# Reading a minibinder's interface with RlpA

The starting design is a 75-residue minibinder that lays a four-stranded β-sheet against its target, the probable endolytic peptidoglycan transglycosylase RlpA from Chitinophaga.

Target sequence: MLTGKAGREHTGDEVTVVVPEKKKETGARGVASYYADKFNGRLTANGEVFSNSKMTAAHNTLPLGTYVKVTNLRNGHSVIVRITDRLHRENTRIIDLTKAAARKLGFLTRGLTRVRVETI

Starting binder sequence: QDSKYYRLVFIEYDEEDGQYMAKFQRKEDGEYWPALFKVDNGKVKIQDAFNMLGKESPVDDKELIDFLYEQYKKQ

A model of the two together, with the target as the first chain:
């Protein structure tokens, strides 16, 4: 990776201009699923009322309120959801979506799919 | 693809994470369970199993572990 910096003077042994290398965080990859309907009406980690009809999700490390683009790697479809909740600590999934989001992503019947999650 | 307690809906190998992605139905109550599991040294290790209705995960259920192993062997 190439980097750079500011600073040019004269012909001495000057440090090359180092441009900070941009680390492309194109998104973490993992398995997604979605909430059961019994969670409708419960409070999420950020204090909102959960509804499977909204475009929201649970994630363990992203700040609550963060918007993410979730891409279903099986079919290439994408949605934008807002992180409002945390996953149960024992699961290994990267994200749990509302049913509305899973339907738009095309995996509602299958129940799980591999996704890419990117902050926007 | 059945046992006394479970019916397989699908099973698929996830090469990227080295695990099986599966969905099964529990015959006792008809509930569907997506699951992630690995097979290591002939033993099933359930990474995750979750219920669409939010019931308790059966990750330590010997009948489920045996069922998943039999499905794995058929792959």

The binder's F10, M21, P34 and F50 gather around the target's L112. Its acidic E12, D14, E16, D17 and D48 pair with target arginines, and M52 reaches from a loop to the target's Y34 and G111.

All the structures and effects described here are computed predictions, plausible but untested by experiment. Each trial mutates the binder and compares it with the parent, meaning the best design up to that point.

## The fourth strand

Trial 1 makes D48K. The aspartate forms a salt bridge with the target's R93, hydrogen-bonds to the backbone of T92 and rests against N91. The binder with D48K should bind much less avidly than the parent. The variant has no reliably predicted pose, so its contacts cannot be read. The likely problem is that an attraction to the arginine becomes a repulsion between like charges. D48 stays.

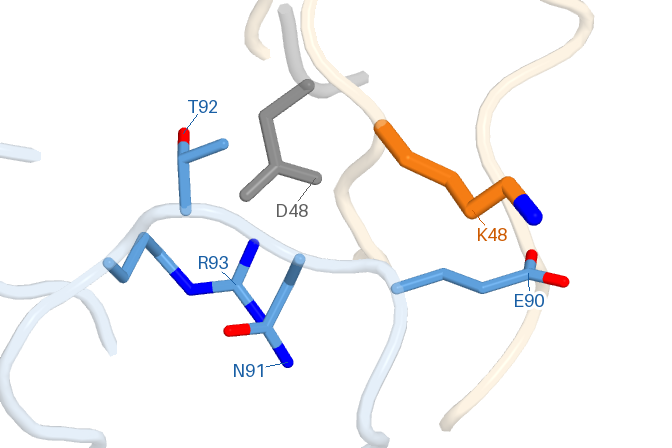
D48K, with the variant laid onto the parent's pose near target residues E90, N91, T92 and R93; in the close-ups the old side chain is gray, the new one orange and the target's residues blue. Each close-up shows one of several predicted models, with close polar atoms joined by dashes; the text counts only contacts that most of the models share.

Trial 2 combines A22T and F50W. A22, on the second strand, only grazes the target's L112, while F50 lies against its S33, R93 and L112. If these mutations are introduced, binding is predicted to improve greatly. W50 keeps the phenylalanine's neighbours and adds a hydrogen bond to the target's S33, whereas T22 still only grazes L112. The binder's M21 gains contact with the target's R114, and D48 loses its links to N91 and the T92 backbone. Tryptophan's broader ring and NH donor offer a plausible explanation, though neither mutation is tested alone. Both are carried forward.

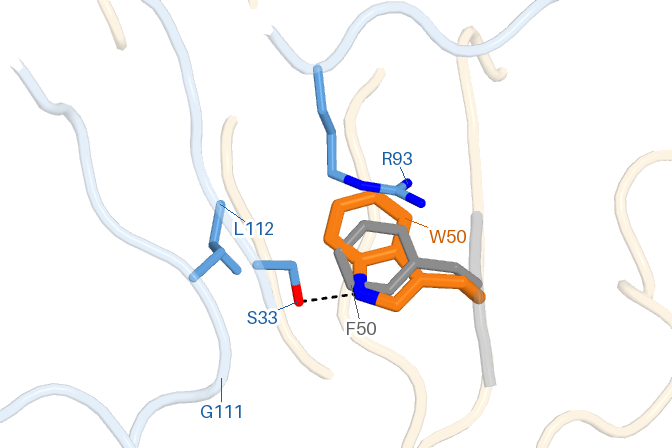
F50W beside the target's S33, R93, G111 and L112.

Trial 3 makes Q47K, at a glutamine that just brushes the target's T92. Q47K is a predicted gain for binding. The lysine settles more fully against T92, perhaps because its long aliphatic stem can cover the threonine's methyl group. No new salt bridge appears. K47 joins the parent.

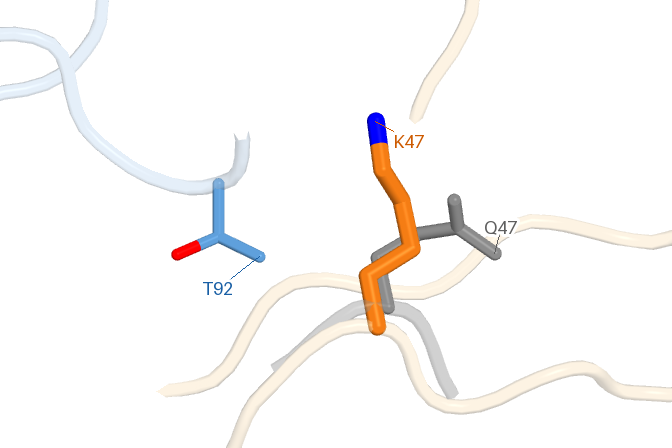
Q47K beside the target's T92.

## Across the sheet and its loops

Trial 4 pairs F10E with E12T on the first strand. F10 lies against the target's R110 and L112, and E12 forms salt bridges with its R74 and R110. If you make these mutations, predicted binding goes down sharply. E10 pairs with R110 but leaves L112, and T12 retains only a glancing contact with R110. A backbone hydrogen bond from the binder's G54 to the target's K38 also disappears. Moving the acid along the strand apparently cannot replace both the aromatic packing and the link to R74. The parent stands.

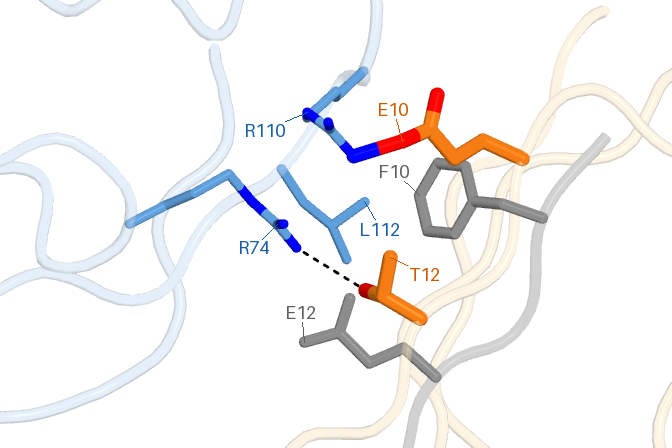
F10E and E12T with the target's R74, R110 and L112.

Trial 5 combines A35F, on the third strand, with M52V. The alanine skims the target's L112, and the methionine rests on its Y34. This variant should bind far less avidly than the parent. F35 still only skims L112, and V52 holds no lasting contact. The binder's M21 and L36 gain contacts with the target's V31 and L112 respectively, but W50 loses both S33 and L112. A bulky ring or a shortened loop side chain may be shifting the way the sheet sits. Neither mutation is kept.

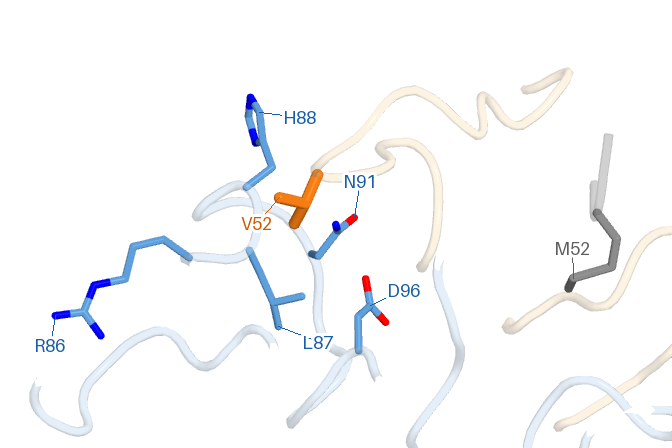
M52V, with the parent laid onto the new pose, and the target's R86, L87, H88, N91 and D96.

Trial 6 makes E16V and K23E. E16 reaches from a loop to form salt bridges with the target's R29 and R114, and K23 hydrogen-bonds to the backbone of its T109. With these mutations introduced, binding is expected to weaken greatly. V16 touches R114 but has no charge to pair with it, and E23 bonds to the target's G111 backbone instead of T109. The lost salt bridges are a likely cost, although K23E may share the blame. Both are discarded.

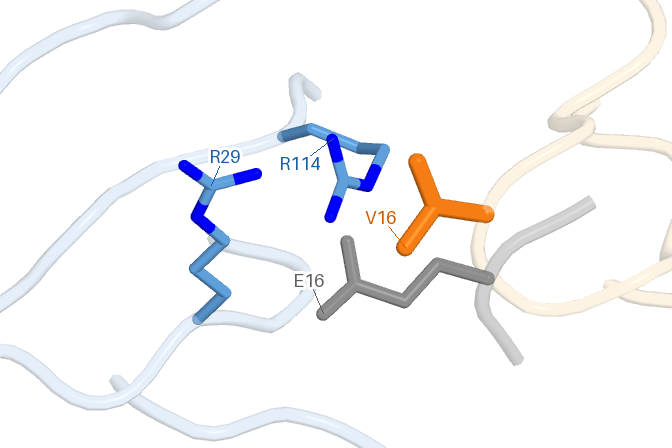
E16V with the target's R29 and R114.

## The helix and the edges of the interface

Trial 7 makes I65K in the binder's helix, where the isoleucine has no persistent contact with the target. I65K is predicted to be roughly binding-neutral. The lysine makes no such contact either, which probably explains why so different a side chain matters so little. The parent keeps I65.

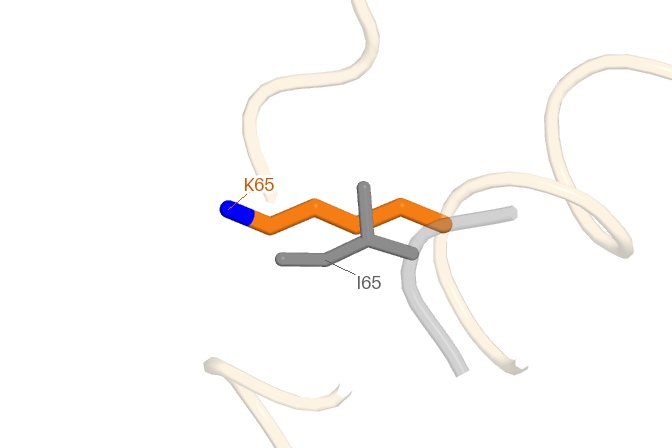
I65K, with no target residue near enough to be drawn.

Trial 8 makes P34E on the third strand, where proline nestles against the target's G111 and L112. If you make P34E, predicted binding falls steeply. The glutamate hydrogen-bonds to the target's S33 and still touches L112, but loses G111. The G54 bond to the target's K38 goes too. A compact, nonpolar ring probably suits this spot better than a long charged side chain, which is costly to strip of water. P34 stays.

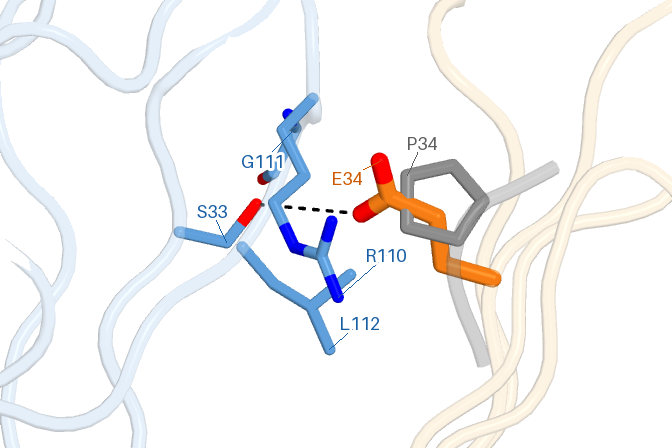
P34E among the target's S33, R110, G111 and L112.

Trial 9 combines N51V and G54D in the loop after the fourth strand. N51 has no regular partner on the target, while G54 makes its backbone hydrogen bond to K38. The double mutant should bind much less avidly than the parent. V51 brushes the target's A36, and D54 contacts A36 and K38, bonding to the latter's backbone. Meanwhile, the binder's P34 loses the target's G111. The added contacts do not explain the result; one possibility is that the loop needs glycine's backbone freedom. The pair is dropped.

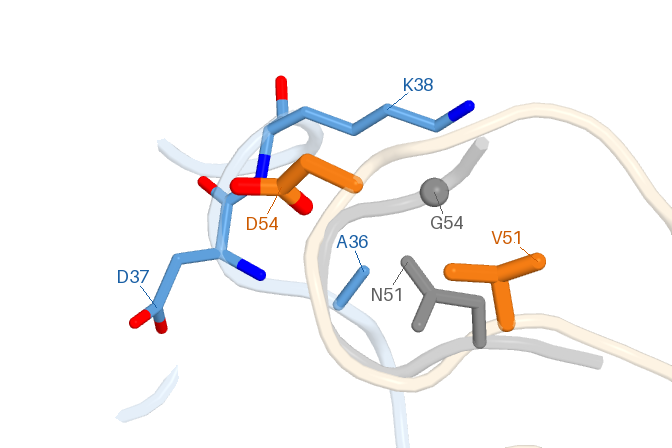
G54D and N51V near the target's A36, D37 and K38.

Trial 10 makes E16P and L53I. E16 bridges the target's R29 and R114, and L53 lightly touches its A36 and K38. If this pair is introduced, binding is predicted to weaken substantially. P16 keeps only an uncharged contact with R114, I53 falls out of contact, and the binder's M21 loses R114. As in trial 6, removing the glutamate accompanies a large loss, which suggests that its charge matters, though again a second mutation is present. The parent is unchanged.

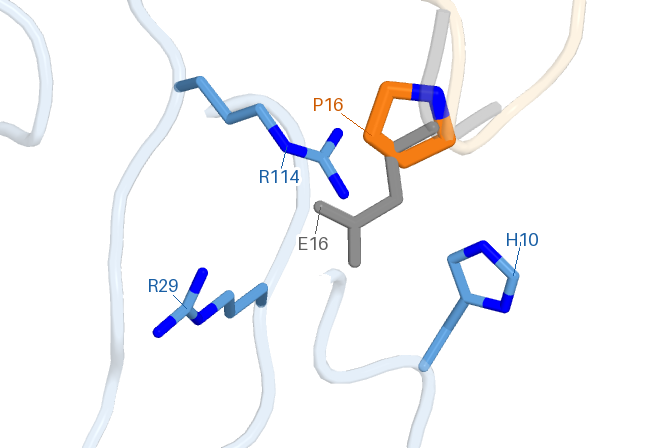
E16P near the target's H10, R29 and R114.

Trial 11 combines D40E and L53S. D40, on the third strand, makes no lasting target contact, and L53 has only its light touch on the target's A36 and K38. The pair is a predicted gain for binding. Neither new side chain engages the target consistently. The binder's L36 gains the target's T92, while the G54 bond to K38 is lost, so that bond appears dispensable. The contacts give no clear explanation, although serine may suit an exposed loop better than leucine. Both mutations enter the parent.

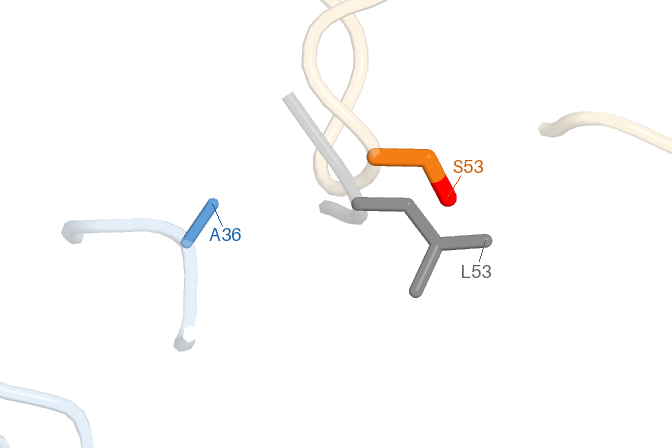
L53S near the target's A36.

Trial 12 makes N51S and S57K, at loop positions that have no steady partner on the target. If you make both, predicted binding stays about where it is. The new residues also remain out of contact. Elsewhere, the binder's K23 gains the target's R110 and D48 bonds to the T92 backbone, while L36 loses T92 and M52 loses Y34. These shifts may roughly cancel, and the parent is retained.

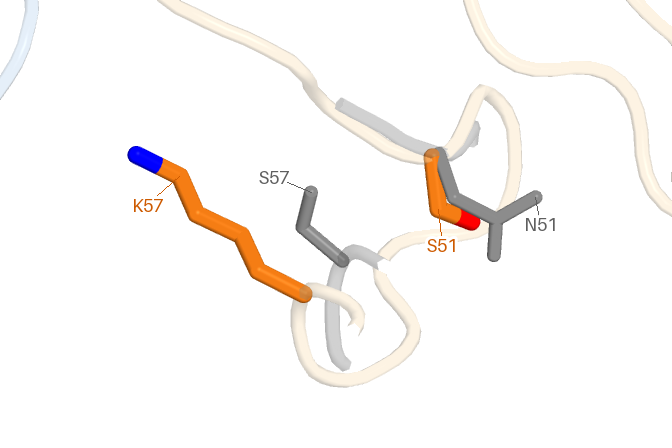
S57K and N51S, with no target residue close enough to be drawn.

## The third strand and its surroundings

Trial 13 pairs P34K with L36I. P34 sits against the target's G111 and L112, and L36 against its V31 and T92. The binder with both mutations should bind far less avidly than the parent. K34 keeps the proline's neighbours and adds hydrogen bonds to the target's S33 and G111 backbone, while I36 keeps V31 but loses T92. Both an acid and a base at position 34 have now added hydrogen bonding and fared poorly. That fits a preference for proline, though L36I may contribute here. Neither is kept.

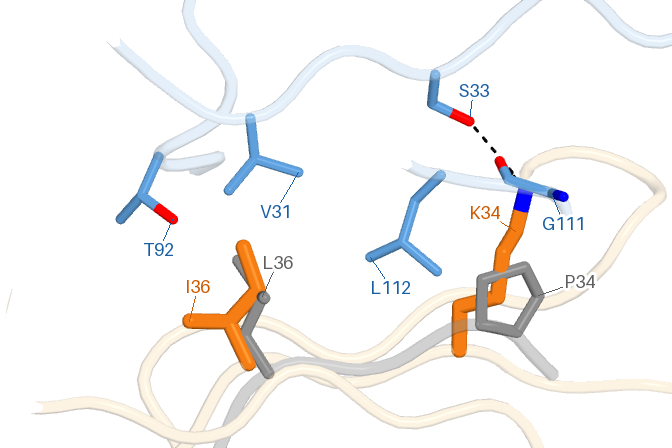
P34K and L36I with the target's V31, S33, T92, G111 and L112.

Trial 14 makes S57K alone, replacing a loop serine that stays clear of the target. If S57K is introduced, binding is expected to weaken. The lysine finds no lasting partner. The binder's P34 loses the target's L112 and L36 loses T92, although G54 regains K38. The effect seems indirect, and comparison with trial 12 suggests that N51S offsets it there. S57 stays.

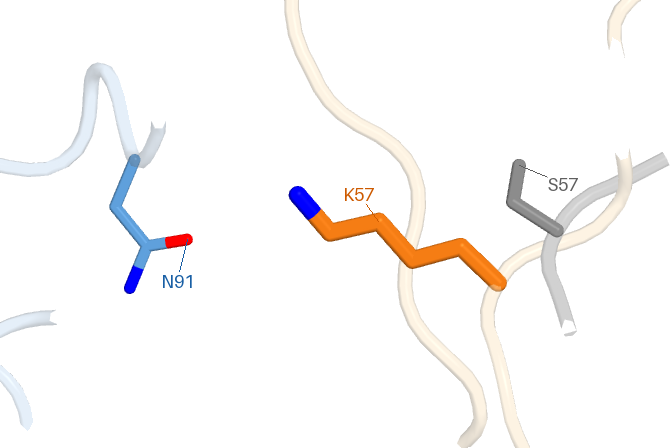
S57K near the target's N91.

Trial 15 makes L36M, at the leucine lying between the target's V31 and T92. L36M is a predicted loss for binding. Methionine touches the same residues, so the contacts alone do not account for the difference. Leucine's branched, less flexible shape may simply fit better, and the parent keeps it.

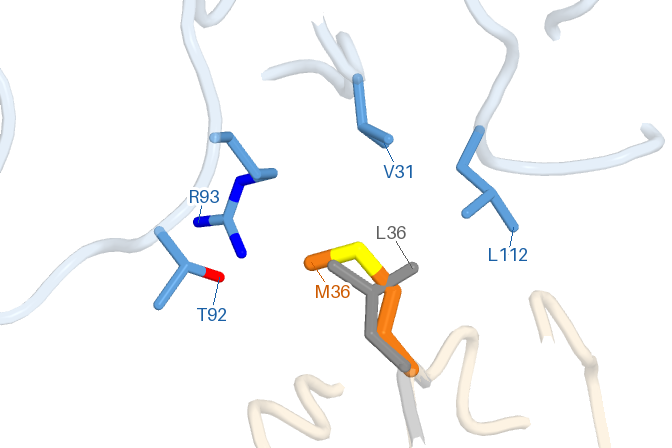
L36M among the target's V31, T92, R93 and L112.

Trial 16 combines F10Y and L36F. F10 contacts the target's R110 and L112, and L36 its V31 and T92. If you make these mutations, predicted binding drops a long way. Y10 hydrogen-bonds to the R110 backbone but leaves L112, which F36 now reaches in addition to V31 and T92. The binder's W50 loses its bond to the target's S33, and D14 and M21 lose packing against R114. The larger side chains may be unseating their neighbours. Both are rejected.

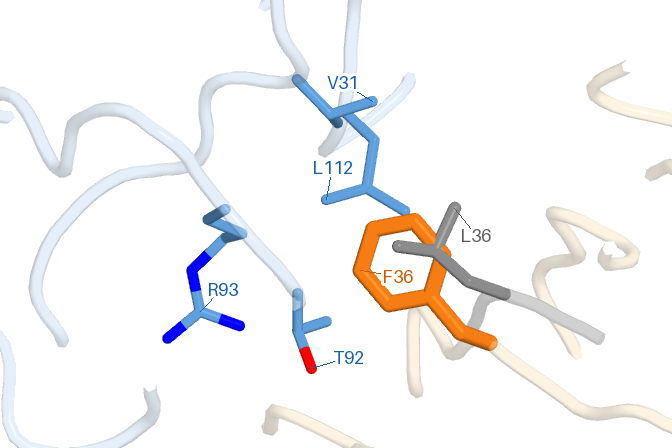
L36F among the target's V31, T92, R93 and L112.

## The acidic contacts

Trial 17 makes L36S and D48S. L36 rests on the target's V31 and T92, while D48 now hydrogen-bonds to T92 and keeps its salt bridge with R93. This variant should bind much less avidly than the parent. S36 only grazes T92, S48 only grazes T92 and R93, and the binder's F10 loses the target's L112. Serine seems too short to do either job. The result agrees with trial 1 on the value of the acid, though packing is lost as well. The parent stands.

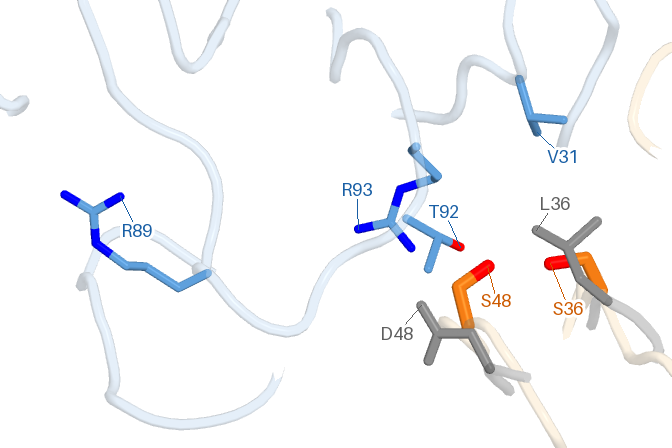
D48S and L36S with the target's V31, R89, T92 and R93.

Trial 18 pairs E12Q with D17L. E12 forms salt bridges with the target's R74 and R110, and D17 with its R114. If both mutations are introduced, binding is predicted to weaken greatly. Q12 manages a hydrogen bond to R110, L17 just brushes the target's V31 and R114, and the binder's L36 loses T92. Neutral residues probably cannot replace the charge pairing, though the cost cannot be divided between the two positions. Neither is carried forward.

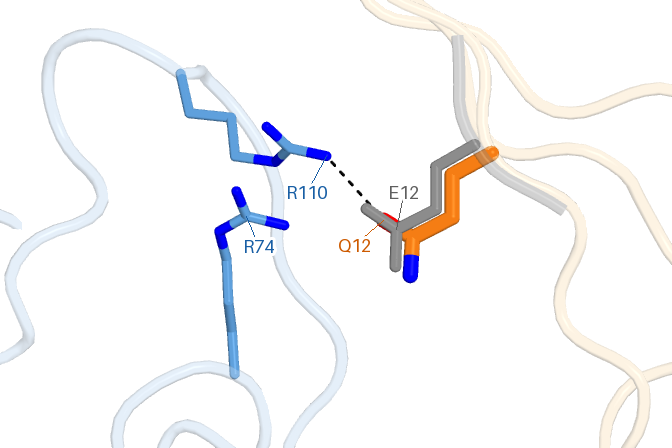
E12Q with the target's R74 and R110.

## What the target asks of a binder

The best design is the parent established in trial 11, carrying A22T, D40E, Q47K, F50W and L53S. Its interface is modelled with confidence, and it is predicted to bind far better than the starting design.

Final binder sequence: QDSKYYRLVFIEYDEEDGQYMTKFQRKEDGEYWPALFKVENGKVKIKDAWNMSGKESPVDDKELIDFLYEQYKKQ

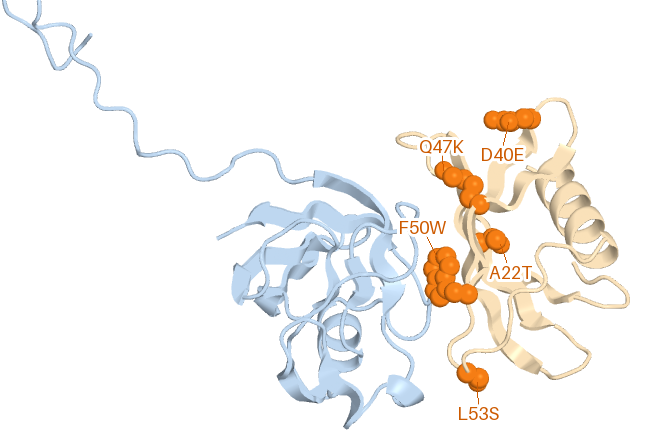
The whole final complex, with the target pale blue, the binder pale orange and the side chains that differ from the start as orange spheres.

The predictions favor a closely fitted nonpolar centre. The binder's F10, M21, P34 and W50 surround the target's L112, with W50 also hydrogen-bonding to S33. Beside them, leucine is the best residue tried at position 36, against the target's V31 and T92, and M52 reaches its Y34. Lysine is preferred to glutamine at binder position 47, although its T92 contact is not a steady feature of the final model.

Around that centre, the predictions favor acids facing the target's arginines: E12 for R74 and R110, E16 for R29 and R114, D14 and D17 for R114, and D48 for R93. Position 48 has the most direct support, since the other acids are either untested or changed only in pairs.

The changes to avoid are neutralizing or reversing those charges, putting a charged side chain at position 34, and reshaping the residues at 10 and 36. In these models, a new hydrogen bond looks most useful when the packing and charge pairing around it are preserved.